Engineer: A single tryptophan sits among the tyrosines, glycines and acidic residues of the site on our target, a Knr4/Smi1-like domain-containing protein from Pseudomonadota.

The target sequence is: MGENPVNILTNHEYYKVEKIIEQIKPFWTKYDSLSEKDMMLLESNFTHRFPEDMKEFFLWSNGGAGKFHNIYISLWPLDEIKELNDGYLINHYLGEQFMAFGSDGGPICFLLDYRNPEHTRISSVNFGDLDIAEVKQIAISFDVFLELAGNGKIISNNL

The starting minibinder is: MEEEIRELLEKILDSFEEIFERLDEIVKKIPSKRIRKRAFGMANYYYLELIRDYKRLGGDEEKLEEARELGREVAEEEIEFLDNN

The predicted pose of the binder on its target:
Amino acid sequence: MGENPVNILTNHEYYKVEKIIEQIKPFWTKYDSLSEKDMMLLESNFTHRFPEDMKEFFLWSNGGAGKFHNIYISLWPLDEIKELNDGYLINHYLGEQFMAFGSDGGPICFLLDYRNPEHTRISSVNFGDLDIAEVKQIAISFDVFLELAGNGKIISNNL
Amino acid sequence: MEEEIRELLEKILDSFEEIFERLDEIVKKIPSKRIRKRAFGMANYYYLELIRDYKRLGGDEEKLEEARELGREVAEEEIEFLDNN
Repeated sequence: MGENPVNILTNHEYYKVEKIIEQIKPFWTKYDSLSEKDMMLLESNFTHRFPEDMKEFFLWSNGGAGKFHNIYISLWPLDEIKELNDGYLINHYLGEQFMAFGSDGGPICFLLDYRNPEHTRISSVNFGDLDIAEVKQIAISFDVFLELAGNGKIISNNL
Repeated sequence: MEEEIRELLEKILDSFEEIFERLDEIVKKIPSKRIRKRAFGMANYYYLELIRDYKRLGGDEEKLEEARELGREVAEEEIEFLDNN
């Protein structure tokens, strides 16, 4: 009875996202869940795929907000992301390898960073200074981004 | 209480065409491209956030589309200004 490598990786990723959710719950204002059907329909409107850990999180909370010790994080519901990227001119200023997905409730925009095709990092940029040179990488993945926020390791003034 | 907040947000959104026009007149006089870009970007950020709040409070779809259209028009004007300066 050998385990399928895909199943092992899938279980590990699921368990990690569930652990992150439990860690951040004290800070988190949960929005309504997103169905898998709606997730697939909404994702089909984007050039890039969302990271799997982000999608698993959004099945639990489609967007939401967290008042962490050192940063506020607002995640936009998936059905608002395309319109907000268009409205903020994200692709005009930064090109096609970024997708904004939230903010710090102030001037800092959070980005999915697709410049490395092997894994999507989390970056930030100031809404008033949308320039590739001003983009800062802040976490290696979405779940790590939330873990660092929950541990006080992401500090709004440093971004 | 939510209906009252929604109605006040609607009035704020209706005022933004004048707000953007006045901002445009003043900001274009600033001799720093970086500061001009920041001023437009931050105003646009707050406008789009108010649209999200209005939608969440059950805002009228026709008003939402009007507000989004203004946002797109302002963005197009900003692009033209920055491209020429």

Analyst: Every structure and binding effect here is a model's prediction, plausible perhaps, but unmeasured.

Engineer: The first round makes p.Arg68Tyr in the binder's third helix. How does it fare?

Analyst: It ranks lower than the starting design. Arg68 lies against target Glu83 and forms a salt bridge with it, which tyrosine cannot do. That loss may be the cause, but the variant has no reliably predicted placement.

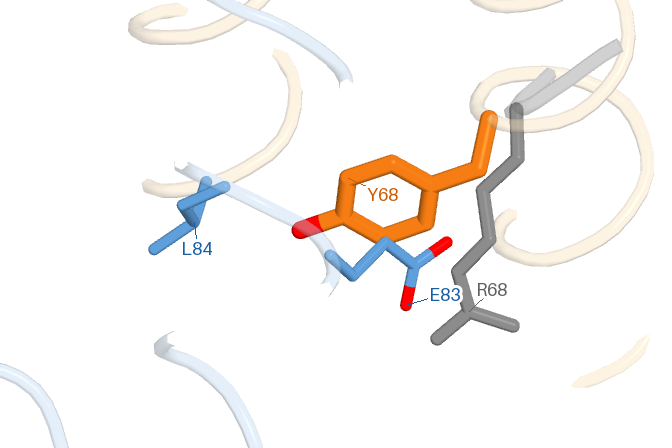
The replacement p.Arg68Tyr near target Glu83 and Leu84, with the old side chain gray, the new one orange and target residues blue. Dashes in these pictures mark polar contacts in a single prediction; the text goes by what most predictions agree on, which may be fewer bonds.

Engineer: What about p.Tyr45Gln in helix 2, with p.Ala75Tyr in helix 3?

Analyst: The pair scores below the start. Binder Tyr45 rests against target Tyr88, Gly106 and Phe127, while Ala75 meets target Leu89. Losing one ring or crowding in another could hurt, but the new pose is uncertain and neither replacement is isolated.

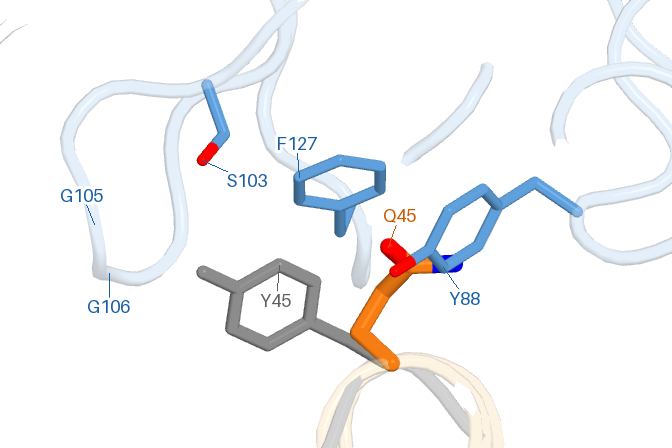
The replacement p.Tyr45Gln, laid onto the earlier pose, with target Tyr88, Ser103, Gly105, Gly106 and Phe127.

Engineer: And p.Arg38Tyr in helix 2, with p.Arg68Lys?

Analyst: This ranks far higher and becomes the working design. Tyr38 still touches target Gly128, but gives up arginine's backbone hydrogen bond there and its salt bridge to target Asp129. Lys68 preserves the bridge to target Glu83, while binder Tyr45 loses its hydrogen bond to target Ser103. These contacts don't explain the gain, and neither replacement can claim it alone.

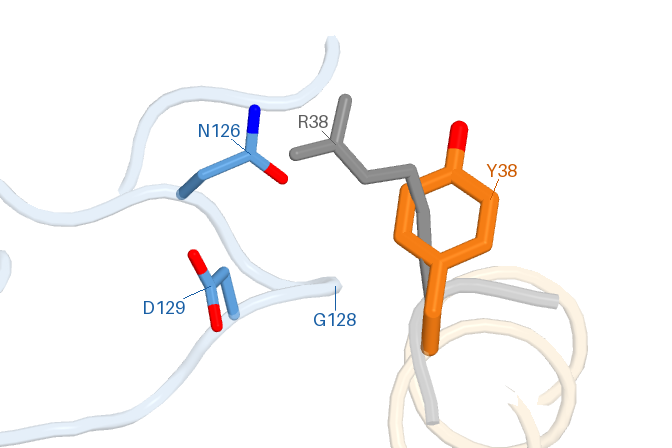
The replacement p.Arg38Tyr beside target Asn126, Gly128 and Asp129.

Engineer: What does p.Asn44Tyr do in helix 2?

Analyst: Its predicted effect is strongly negative. Tyrosine keeps asparagine's hydrogen bond to the backbone of target Gly87 and adds packing against Gly87 and Leu89, but binder Met42 loses target Phe127. The larger ring may shift the helix, making local contacts at a neighbour's expense.

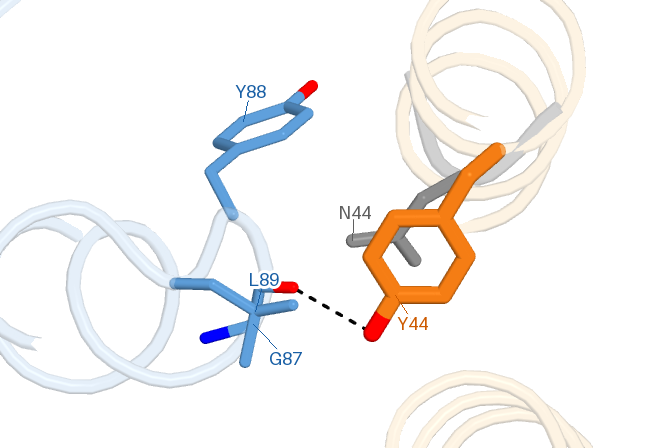
The replacement p.Asn44Tyr beside target Gly87, Tyr88 and Leu89.

Engineer: How about p.Tyr45Lys, with p.Glu78Lys in helix 3?

Analyst: The pair is superior by the score, so both carry forward. Like tyrosine, Lys45 lies along target Tyr88, Gly106 and Phe127 and hydrogen-bonds to the Gly105 and Gly106 backbones. Its hydrocarbon stem plausibly suits the rings, and its amine the carbonyls. Its own backbone also gains a hydrogen bond to Tyr88.

Glu78 only grazes target Tyr93, and Lys78 has no lasting target contact. Elsewhere, binder Asp83 gains a hydrogen bond to target His92, while binder Leu82 leaves Tyr93. The credit can't be divided between the replacements.

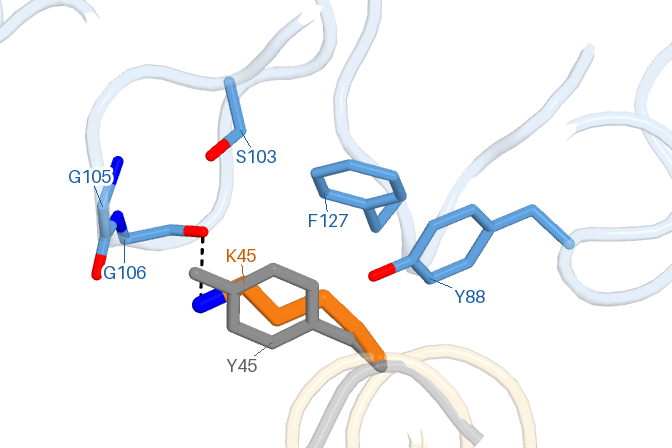
The replacement p.Tyr45Lys among target Tyr88, Ser103, Gly105, Gly106 and Phe127.

Engineer: This round pairs p.Arg34Pro in helix 2 with p.Lys68Arg. What happens?

Analyst: It scores far below the working design. Arg34 forms salt bridges with target Asp129 and Glu134, and Lys68 with target Glu83. Proline removes a charge and can disturb a helix, while Arg68 undoes part of an earlier favorable pair. Either could matter, and the variant can't be placed with confidence.

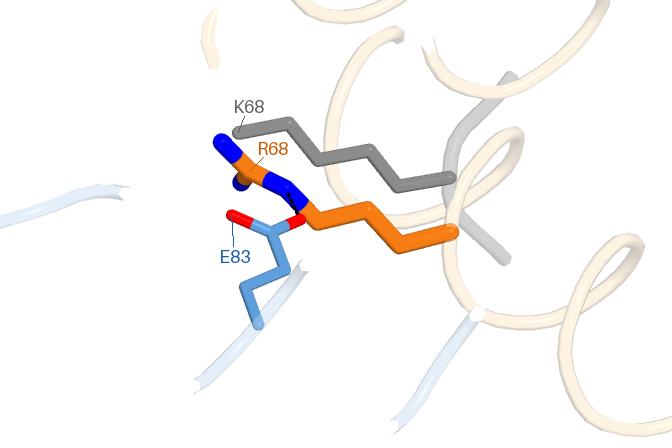
The replacement p.Lys68Arg beside target Glu83.

Engineer: Back at position 44, what about p.Asn44Leu?

Analyst: It is predicted to weaken binding greatly, and no dependable pose emerges. Leucine is close to asparagine in size, but its side chain cannot hydrogen-bond to target Gly87, which suggests that polarity matters here.

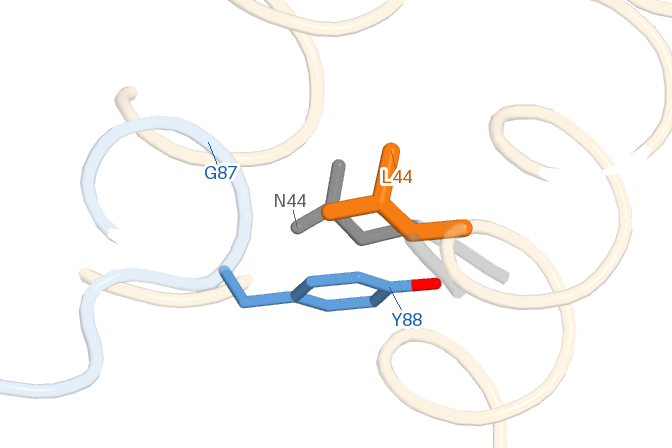
The replacement p.Asn44Leu beside target Gly87 and Tyr88.

Engineer: And p.Asn44Gln together with p.Lys45Phe?

Analyst: That ranks far lower. Gln44 retains the bond to target Gly87. Phe45 still contacts target Tyr88 and Phe127 but loses lysine's hydrogen bonds to target Tyr88, Gly105 and Gly106, and binder Met42 loses target Gly128. Packing alone may be insufficient at 45, though the longer amide at 44 could also be responsible.

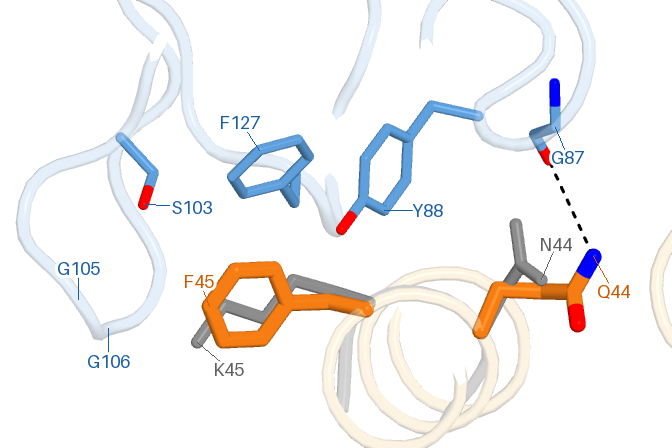
The replacements p.Lys45Phe and p.Asn44Gln with target Gly87, Tyr88, Gly105, Gly106 and Phe127.

Engineer: Further along helix 2, how does p.Leu48Glu do?

Analyst: It is far inferior by the score. Glutamate covers target Gly87 and Tyr88 as leucine does, but burying a charge there is probably costly. Binder Lys37 and Lys45 also lose packing against target Leu130 and Gly106, respectively, and binder Lys55 loses its salt bridge to target Glu80.

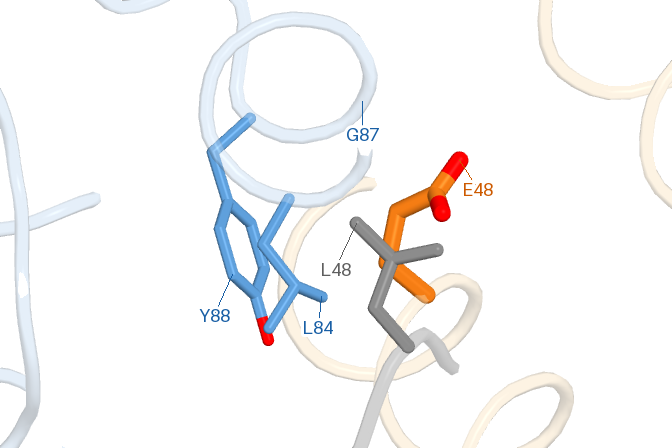
The replacement p.Leu48Glu near target Leu84, Gly87 and Tyr88.

Engineer: What comes of p.Gly41Ile in the same helix?

Analyst: The predicted effect is large and negative. Glycine just brushes target Phe127 and Gly128, whereas isoleucine presses against target Tyr93 and Phe127. Meanwhile, binder Arg34 loses its bridge to target Glu134, and binder Lys37 and Phe40 lose packing against target Leu130 and Leu89. The added bulk seems to wedge the helix away.

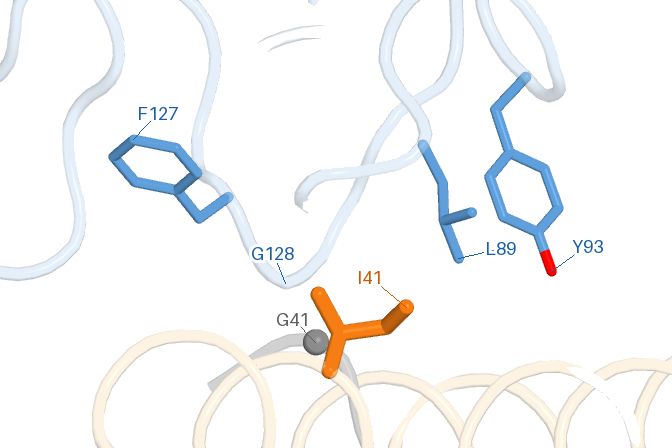
The replacement p.Gly41Ile among target Leu89, Tyr93, Phe127 and Gly128.

Engineer: What if p.Gly41Ile comes with p.Lys45Thr?

Analyst: The combination ranks far below the working design, with its placement unresolved. The suspected crowding at 41 would remain, and threonine is probably too short to reach lysine's partners, target Gly105 and Gly106.

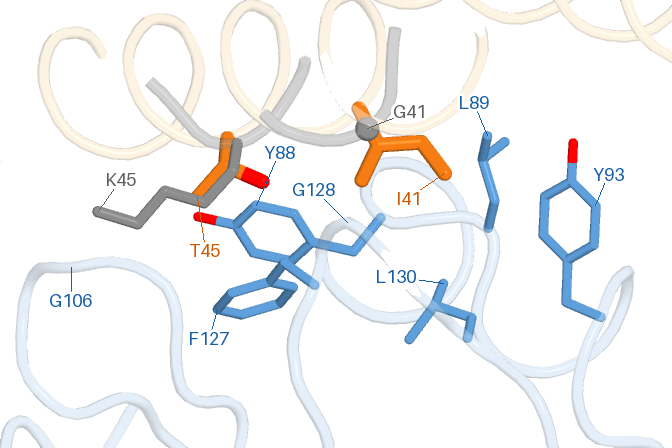
The replacements p.Lys45Thr and p.Gly41Ile with target Tyr88, Tyr93, Gly106, Phe127 and Gly128.

Engineer: In helix 3, how does p.Ile79Val compare?

Analyst: It scores above the working design and is kept. Valine touches target Leu89 and His92, just as isoleucine does. Being one carbon smaller may ease the fit, though the unchanged contacts don't establish why.

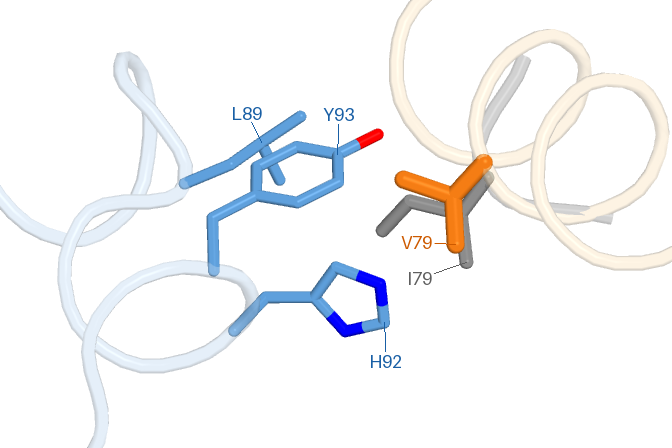
The replacement p.Ile79Val near target Leu89, His92 and Tyr93.

Engineer: What about p.Arg22Glu in helix 1, with p.Leu48Tyr?

Analyst: The pair ranks about level, so neither is adopted. Position 22 has no stable target contact either way. Tyr48 keeps leucine's contacts with target Gly87 and Tyr88 and adds Leu84. Binder Lys45, Lys55 and Asp83 gain polar contacts with target Tyr88, Asp79 and Tyr93, respectively, without a net benefit. A ring at 48 appears tolerated, at least in this pairing.

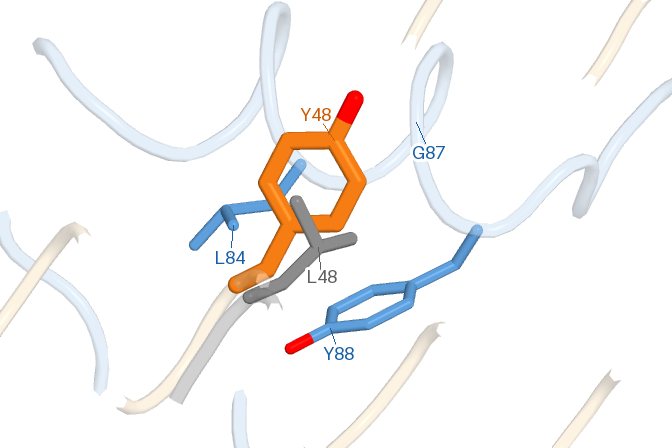
The replacement p.Leu48Tyr near target Leu84, Gly87 and Tyr88.

Engineer: And p.Glu77Arg in helix 3?

Analyst: It is predicted to weaken binding sharply. Neither side chain steadily touches the target, so the contacts offer no explanation. Reversing the charge might disturb the binder's own electrostatics.

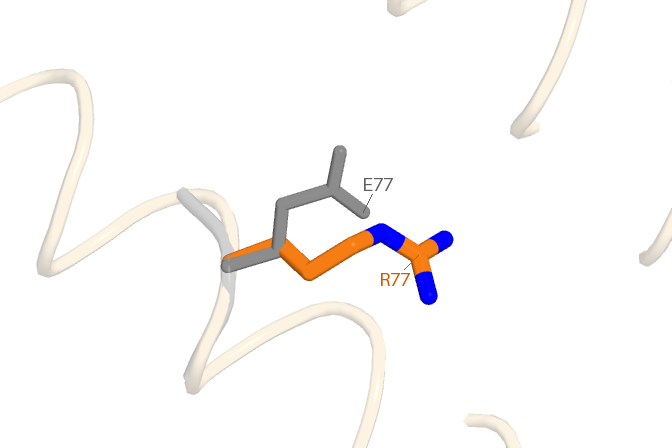
The replacement p.Glu77Arg, with no target residue near enough to draw.

Engineer: How does p.Arg56Tyr in helix 2 fare with p.Lys68Tyr?

Analyst: It ranks much lower. Position 56 trades a hydrogen bond with target Tyr31 for one with target Glu80. Tyr68 touches target Glu83 without lysine's salt bridge, and binder Phe40 loses target Leu89. The missing charge at 68 fits the first round's result, although position 56 may contribute.

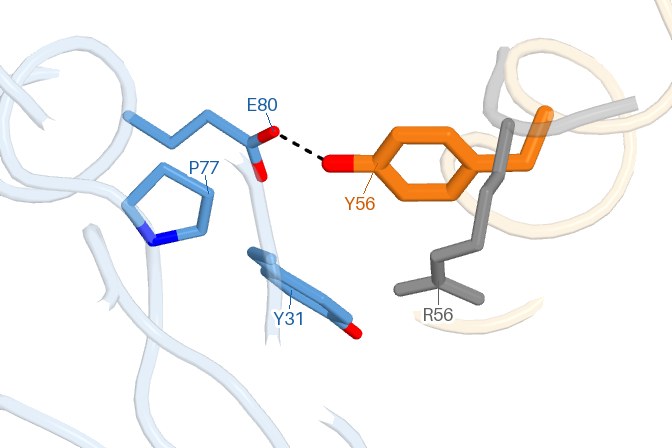
The replacement p.Arg56Tyr near target Tyr31, Pro77 and Glu80.

Engineer: Which design is best overall?

Analyst: The one carrying p.Arg38Tyr, p.Tyr45Lys, p.Arg68Lys, p.Glu78Lys and p.Ile79Val. It ranks far above the start, and its interface is confidently predicted.

Its sequence is: MEEEIRELLEKILDSFEEIFERLDEIVKKIPSKRIRKYAFGMANKYYLELIRDYKRLGGDEEKLEEAKELGREVAEEKVEFLDNN

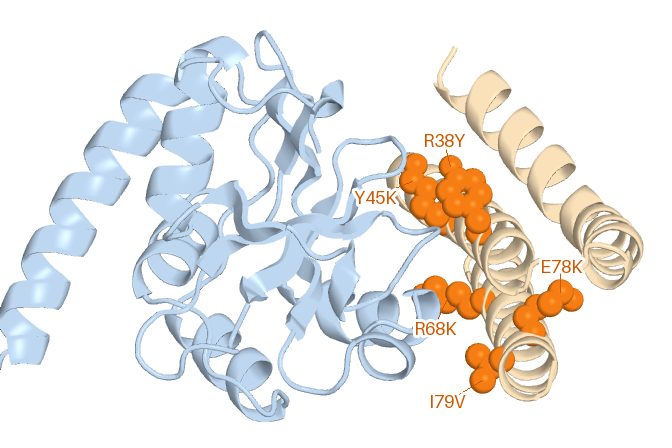
The whole final complex, with the target pale blue, the binder pale orange and side chains that differ from the start as orange spheres.

Engineer: So what does this target want from a binder?

Analyst: The predictions favor a closely seated helix 2, with glycine at binder position 41, asparagine at 44 bonding to target Gly87, and Met42 against target Pro107, Phe127 and Gly128. Position 45 appears to need a long side chain that both packs and donates hydrogen bonds, and 48 an uncharged one that covers target Gly87 and Tyr88. In helix 3, compact Val79 suits target Leu89 and His92.

Around that core, binder Arg34, Arg52, Lys55 and Lys68 pair with the target's acidic residues. Tyr38 and Lys78 belong to the favored design, though each is supported only as half of a pair. The predictions argue against bulk at 41, larger or nonpolar residues at 44, an acid at 48, tyrosine at 68 and arginine at 77, even where a replacement adds contacts.